The site on this SnoaL-like polyketide cyclase family protein from Favolaschia claudopus poses a mixed chemical problem: loop histidines and charged side chains lie beside nonpolar helical surface, and a binder must accommodate them all.

Target sequence: MRTSASTLFSVLALAIGLVESASSQTIPKGVPCKVHHASPRTQKAIFEAYVKAMYIEKNIPKAFNNVVAADYIQHNPAGPDGFDAAYVGLSQLLANPELEVQILHLAFEAPYGWVHLRMDGFQPNATAGLDLYRMNGTCFQEHWDVLQERPATALNDHPLF

Starting minibinder, 82 residues: RKLTDEEKSEVGDRFVDAAEEKERSGSEDDSEYVAAVREVHESVVDDDDISEDDKEFARDLLRLFRNFLGGDPETLEELLAR

Predicted structure:
């Protein structure tokens, strides 16, 4: 039996498609971060503030301006590299009032930070997400994620969470 | 002169100290942040012997922590006038 392997169209693929449609709208120009030296303690504080601004407040200008590097490296194959693509794409994604994001766990071990998420209203079923970030000094420099939607054909009753 | 990495870490730690004090006190008062801004501004930004790159470091950290502390944003000029 062949496993149904959807092409890895991540959460971000849908947002990027909408972003192209909305890129001519009133999204303010962002301000990329200039990399400066930061201790692990300072990086942790920036990471925690980013997590609050990004996931709780859903405020991309606050989360990104002077925080995310211009040449941000994106490992999610649905999105291009760079500050601008992430800034516009996430602004559109998080503007959806049906999207609910819940932080389940987070951890920071400099220069890496992890956020374990539940998302509702993103896909037909609840989505488990894991965001991984690498900081470079004071800036967010690199992002990976994995996303999993609970399938209708699940073989147990345990949530993804 | 240029700041060492240790001196830059101390600048960052001063702002982290202010943020942690605000959280611990539960106060909406940002007086510890304003104090940190004045200390860093006087010791780095206003020091003619410090390189312009390191002054920009201090200004960028100030902007970053102000942006994250919440409330209505104030310009650096307004904040320093308090």
């Amino acid at each position: 039996m062949r496993t149904s392997a959807s092409t890895l169209f991540s959460v971000l693929a849908l947002a990027i498609g909408l972003v192209e449609s909305a890129s001519s709208q009133t999204i303010p120009k962002g301000v990329p971060c200039k990399v400066h030296h930061a201790s692990p303690r300072t990086q942790k504080a920036i990471f925690e503030a980013y997590v609050k601004a990004m996931y709780i407040e859903k405020n991309i200008p606050k989360a990104f301006n002077n925080v995310v590097a211009a040449d941000y490296i994106q490992h999610n194959p649905a999105g291009p590299d760079g500050f601008d693509a992430a800034y516009v794409g996430l602004s559109q994604l998080l503007a959806n009032p049906e999207l609910e994001v819940q932080i389940l766990h987070l951890a920071f071990e400099a220069p890496y930070g992890w956020v374990h998420l539940r998302m509702d209203g993103f896909q037909p079923n609840a989505t488990a997400g894991l965001d991984l970030y690498r900081m470079n000094g004071t800036c967010f420099q690199e992002h990976w994620d994995v996303l999993q939607e609970r399938p209708a054909t699940a073989l147990n009753d345990h949530p993804l969470f | 002169r240029k700041l060492t990495d240790e001196e830059k870490s101390e600048v960052g730690d001063r702002f982290v100290d202010a943020a942690e004090e605000k959280e611990r006190s539960g106060s909406e008062d940002d007086s510890e942040y304003v104090a940190a801004v004045r200390e860093v501004h006087e010791s780095v930004v206003d020091d003619d012997d410090i390189s312009e790159d390191d002054k920009e470091f201090a200004r960028d950290l100030l902007r970053l922590f102000r942006n994250f502390l919440g409330g209505d944003p104030e310009t650096l000029e307004e904040l320093l006038a308090r």

Every structure and outcome here was computed, and none was measured at the bench.

In the starting model, the binder's first helix ran past target His37, Ser39 and Arg41, while its third reached from target His36 across Ile46 and Ala49 to Lys62. Each variant carried substitutions in the binder and was compared with the current lead, initially the starting design.

Asp5Pro/Lys8Ala, early in helix 1, decreased predicted affinity. Binder Asp5 had rested against target His37 and made a backbone hydrogen bond with it, whereas proline only grazed it. Ala8 kept the contact that lysine had made with the same histidine. The lost bond and proline's constraint on the backbone were plausible causes, although the two substitutions were not separated.

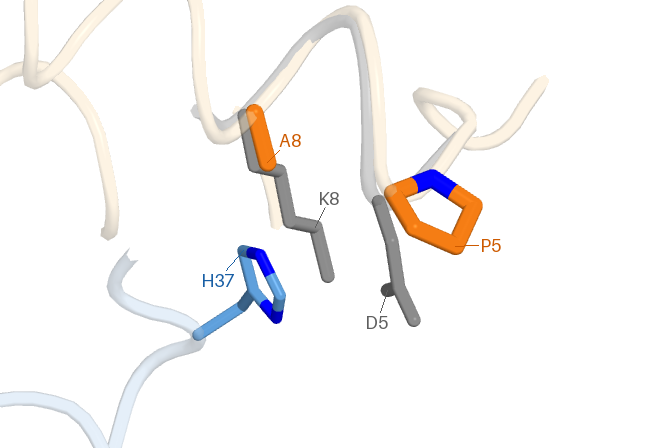
Asp5Pro/Lys8Ala beside target His37, with old side chains in gray, new ones in orange and target residues in blue. Each close-up shows one of several predicted models, with close polar atoms joined by dashes; only those that persist from model to model count as bonds in the text.

Asp5Glu/Leu64Val was predicted to be harmless but brought no gain. Glutamate preserved both interactions with target His37, and in helix 3 the smaller valine still met target Ile46 while adding Asn66. Binder Asp13 lost its hydrogen bond to target Ser39 at no evident net cost.

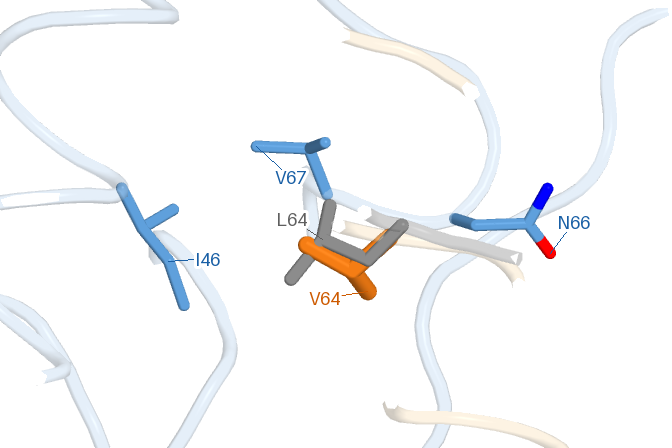
Leu64Val with target Ile46, Asn66 and Val67.

Predicted affinity fell with Val16Ala/Glu20Lys/Phe65Ile. Binder Val16 and Phe65 had covered target Thr42 and Ala45 from two helices, but alanine scarcely reached Ala45 and isoleucine made no lasting contact. The charge reversal at position 20 also removed a salt bridge to target Arg41. New backbone hydrogen bonds to target Thr42 apparently could not repay these combined losses.

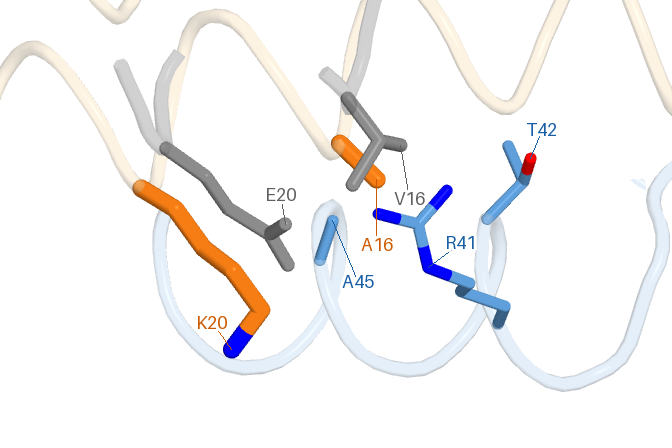
Val16Ala/Glu20Lys with target Arg41, Thr42 and Ala45.

Lys8Leu/Ser9Tyr, in helix 1, was predicted to be harmful. Leucine stayed against target His37, while tyrosine exchanged serine's hydrogen bond to that residue for broader contact along His37, Ala38 and Ser39. Binder Asp5 lost its hold on the histidine too, suggesting that bulk along this loop was a poor replacement for polar interactions.

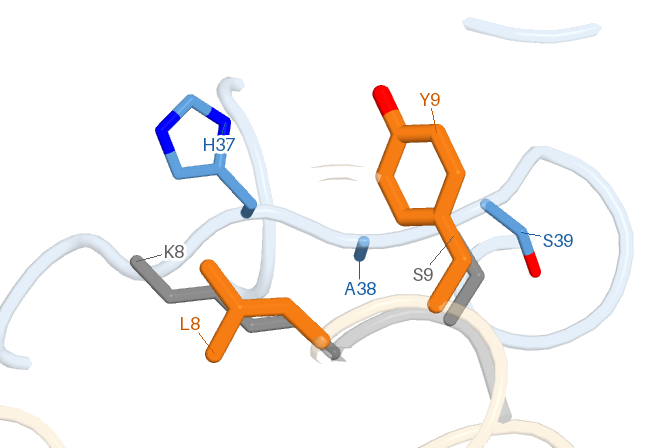
Lys8Leu/Ser9Tyr with target His37, Ala38 and Ser39.

With Asp13Gln/Phe57His, predicted affinity decreased sharply. Binder Asp13 had formed a salt bridge with target Arg41 and a hydrogen bond with Ser39, and neutral glutamine made neither. In helix 3, His57 retained contact with target His36 and even added a hydrogen bond. The missing carboxylate was therefore the likelier cause, though a cost from the histidine could not be excluded.

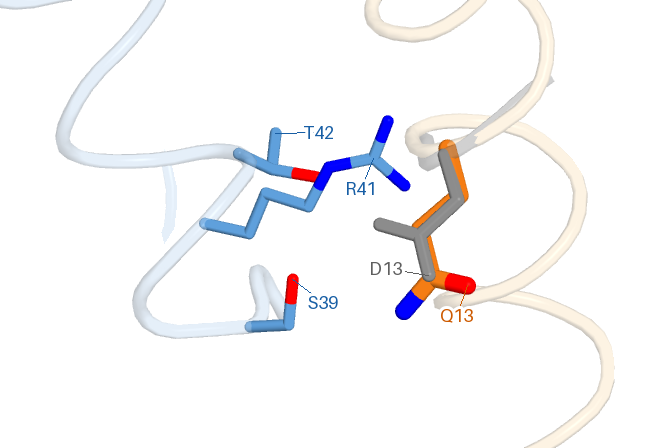
Asp13Gln with target Ser39, Arg41 and Thr42.

Asp17Asn/Phe68Ser left predicted affinity about where it was. Asparagine replaced a salt bridge to target Arg41 with a hydrogen bond. Serine, in helix 3, kept contact with target Ala49 but gave up Ile46 and Val67. Binder Phe65 and Leu64 picked up those two residues, respectively, which may explain why losing a large ring was tolerated.

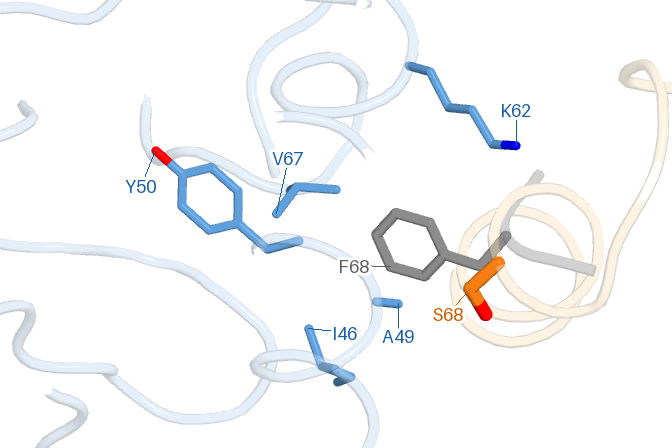
Phe68Ser with target Ile46, Ala49, Tyr50, Lys62 and Val67.

Ser9Asp/Leu69Phe increased predicted affinity and became the current lead. Aspartate kept the hydrogen bond to target His37 and added contact with Ser39. In helix 3, phenylalanine reached target Ala49, where leucine had made no stable contact; alanine's small side chain leaves room for a ring to lie close. Either substitution could have supplied the gain, which came despite lost hydrogen bonds from binder Asp5 and Asp13. Both were carried forward.

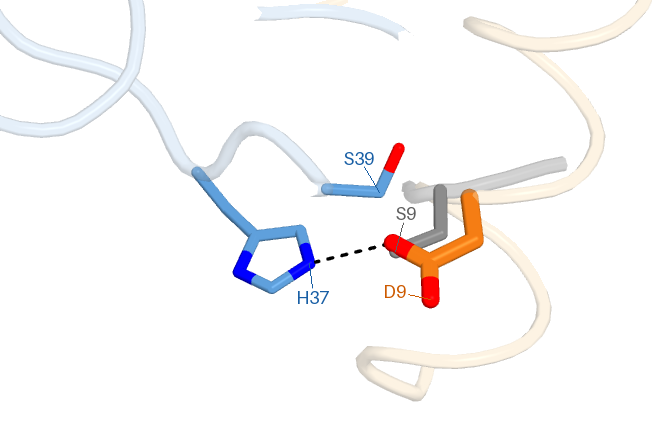
Ser9Asp with target His37 and Ser39.

Val16Thr/Asp60Asn/Leu61Met was predicted to be roughly neutral. Threonine, similar in shape to valine, stayed against target Arg41 and Ala45. In helix 3, Asn60 left target His36 for Asn66, and the longer Met61 reached target Ile46. The binder shifted, losing Asn67's hydrogen bond to target Lys62 but gaining a salt bridge from its Asp53 to target Lys34. Gains and losses seemed to cancel, and the current lead stood.

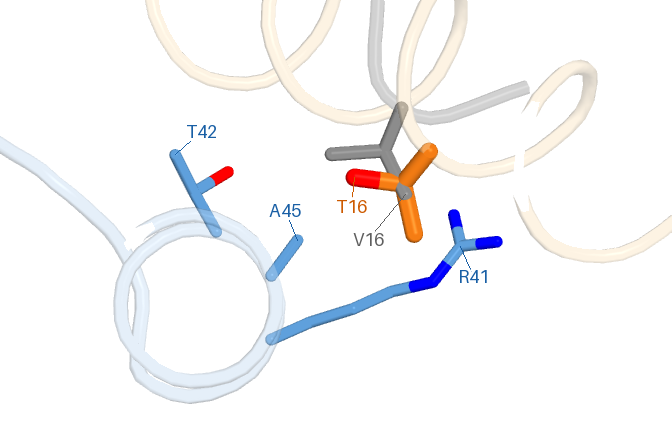
Val16Thr with target Arg41, Thr42 and Ala45.

The helix 3 pair Phe57Leu/Leu64Ile made little difference to predicted affinity and was not retained. Leucine lay against target His36 as phenylalanine had, so that contact did not appear to require an aromatic ring. Isoleucine kept target Ile46 and added Asn66 and Val67, without a net benefit.

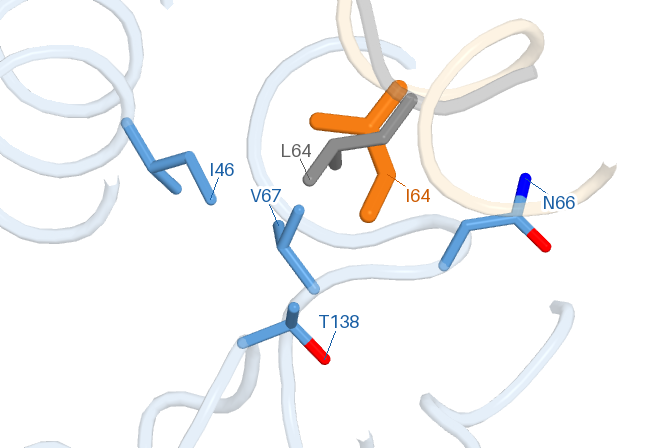
Leu64Ile with target Ile46, Asn66, Val67 and Thr138.

Leu61Val/Leu64Phe lowered predicted affinity. Valine lost leucine's marginal contact with target Thr42 and Thr138, while phenylalanine touched target Val67 as well as Ile46. Nearby, binder Phe65 lost target Thr42, binder Phe68 lost target Tyr50, and the hydrogen bond to the target Lys62 backbone disappeared. The rigid ring may have disturbed its neighbors, or the shorter valine may have given them less support.

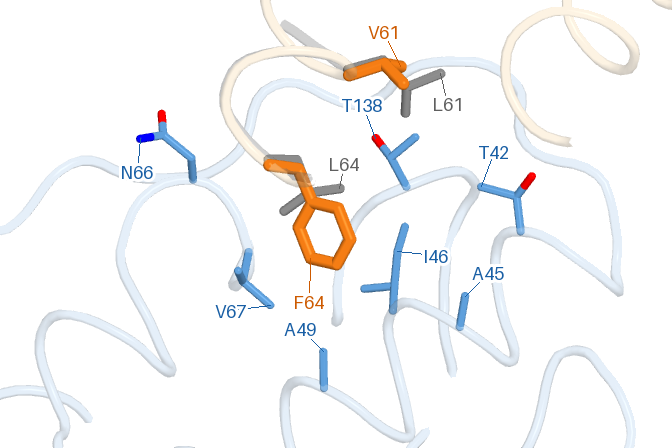
Leu61Val/Leu64Phe with target residues including Thr42, Ile46, Val67 and Thr138.

Asp9Asn/Asp60Leu/Phe68Tyr was predicted to be harmful. Asn9 preserved the contacts with the target loop, but Leu60 could not replace aspartate's hydrogen bond to target His36. Binder Phe68 had nestled among target Ala49, Tyr50, Lys62 and Val67; in the shifted complex, tyrosine merely brushed Ala45, Glu48 and Lys52. A hydroxyl can be costly to bury, although the substitution at position 60 could also have driven the movement.

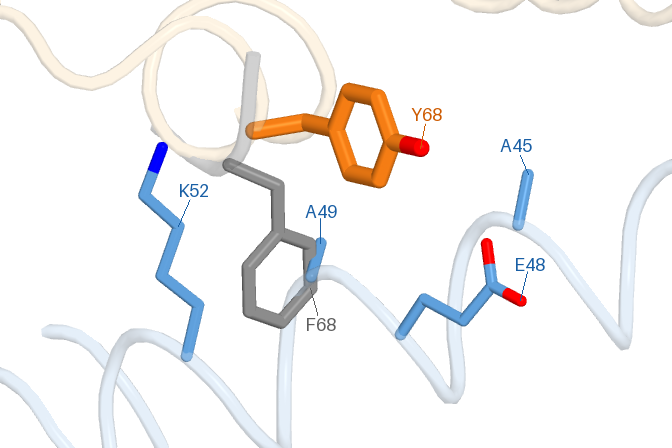
Phe68Tyr with target Ala45, Glu48, Ala49 and Lys52, the old binder superimposed on the new pose.

Asp60Ser/Leu64Arg produced a large decrease in predicted affinity. Serine lost the hydrogen bond to target His36. Arginine still lay against target Ile46 and found backbone hydrogen bonds at Asn66 and Thr138, but the binder moved and its Phe68 came away from target Tyr50 and Lys62. Placing a charge on nonpolar surface while releasing the histidine probably cost more than the new bonds returned.

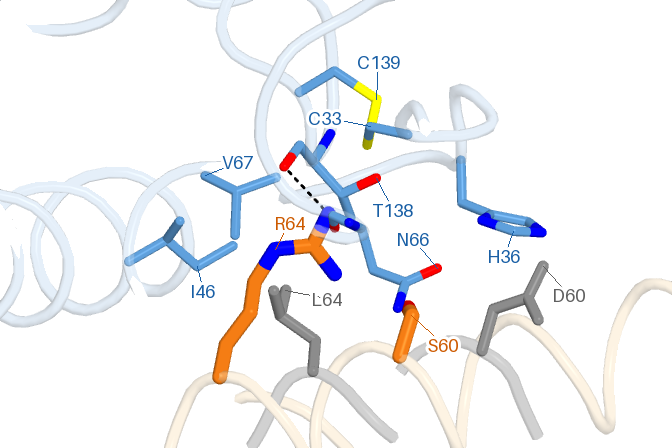
Asp60Ser/Leu64Arg with target residues including His36, Ile46, Asn66, Val67 and Thr138.

Predicted affinity held steady with Glu20Gln/Asn67Glu, and the current lead was unchanged. Glutamine still engaged target Arg41, through a hydrogen bond in place of the salt bridge. In helix 3, glutamate lost asparagine's hydrogen bond to the target Lys62 backbone. Neither original interaction appeared indispensable.

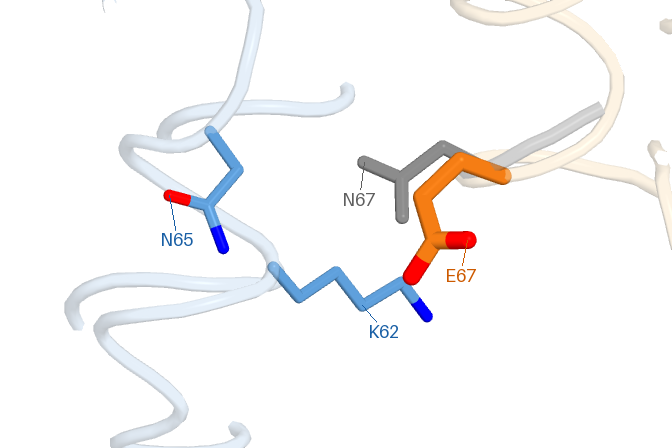
Asn67Glu with target Lys62 and Asn65.

For Asp5Phe/Phe57Trp/Phe69Thr, predicted affinity decreased. The new rings at positions 5 and 57 simply kept the existing partners, target His37 and His36. Threonine lost target Ala49, binder Phe68 slipped from target Tyr50 and Lys62, and binder Lys8 left target His37. This was consistent with a useful role for Phe69, without isolating it.

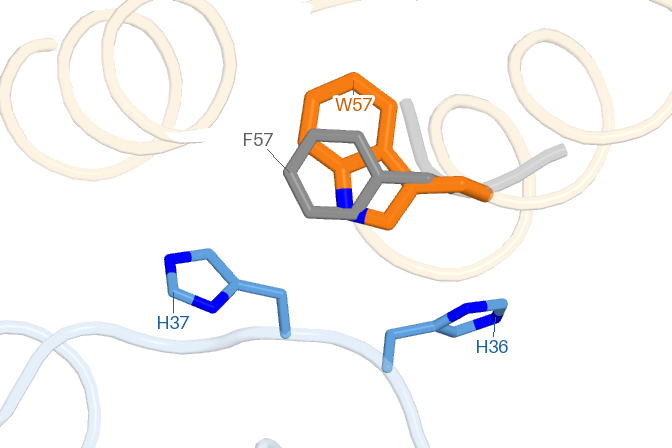
Phe57Trp with target His36 and His37.

Glu23Ile/Phe57Leu/Leu64Ile was predicted to be helpful and became the current lead. Leu57 again met target His36, and Ile64 spread from target Ile46 to Asn66 and Val67. Because that pair alone had been neutral, the difference pointed to Glu23Ile in helix 1, at least in this combination. Yet neither residue at position 23 made a lasting contact with the target, so direct contacts did not explain the gain. Elsewhere, binder Glu56 gained target His36 and binder Phe68 gained target Ala63, while binder Phe65 lost target Thr42.

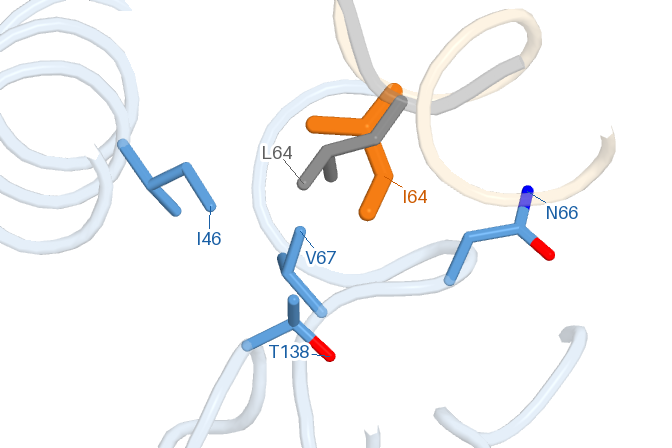
Leu64Ile with target Ile46, Asn66, Val67 and Thr138.

That variant was the best overall. It carried Ser9Asp/Glu23Ile/Phe57Leu/Leu64Ile/Leu69Phe, had a confidently modelled interface, and stood far above the starting design in predicted affinity.

Final sequence: RKLTDEEKDEVGDRFVDAAEEKIRSGSEDDSEYVAAVREVHESVVDDDDISEDDKELARDLLRIFRNFFGGDPETLEELLAR

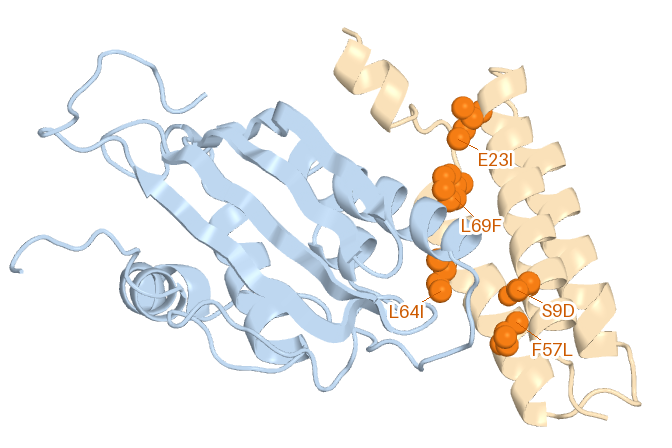
The final complex, with the target in pale blue, the binder in pale orange and side chains that differ from the start as orange spheres.

Taken together, the predictions favored an acidic first helix paired with a largely nonpolar face on the third. On helix 1, that meant Asp9 hydrogen-bonding to target His37, a valine-sized residue at 16 against target Ala45, and Asp13, Asp17 and Glu20 around target Arg41. Of those three acids, Asp13 looked the most important to keep, since variants with amides at 17 or 20 were tolerated. Isoleucine at 23 was favored for reasons that remained unclear.

On helix 3, the predictions favored Asp60 and either leucine or phenylalanine at 57 beside target His36, a modest aliphatic residue at 64 against target Ile46, and phenylalanines at 68 and 69 around target Ala49, although serine at 68 was tolerated in one variant. The features to avoid all came from combined substitutions, so each remained a suspicion: proline at 5, bulk at 9, smaller side chains at 16 and 65, positive charge at 20, arginine or a ring at 64, and tyrosine at 68.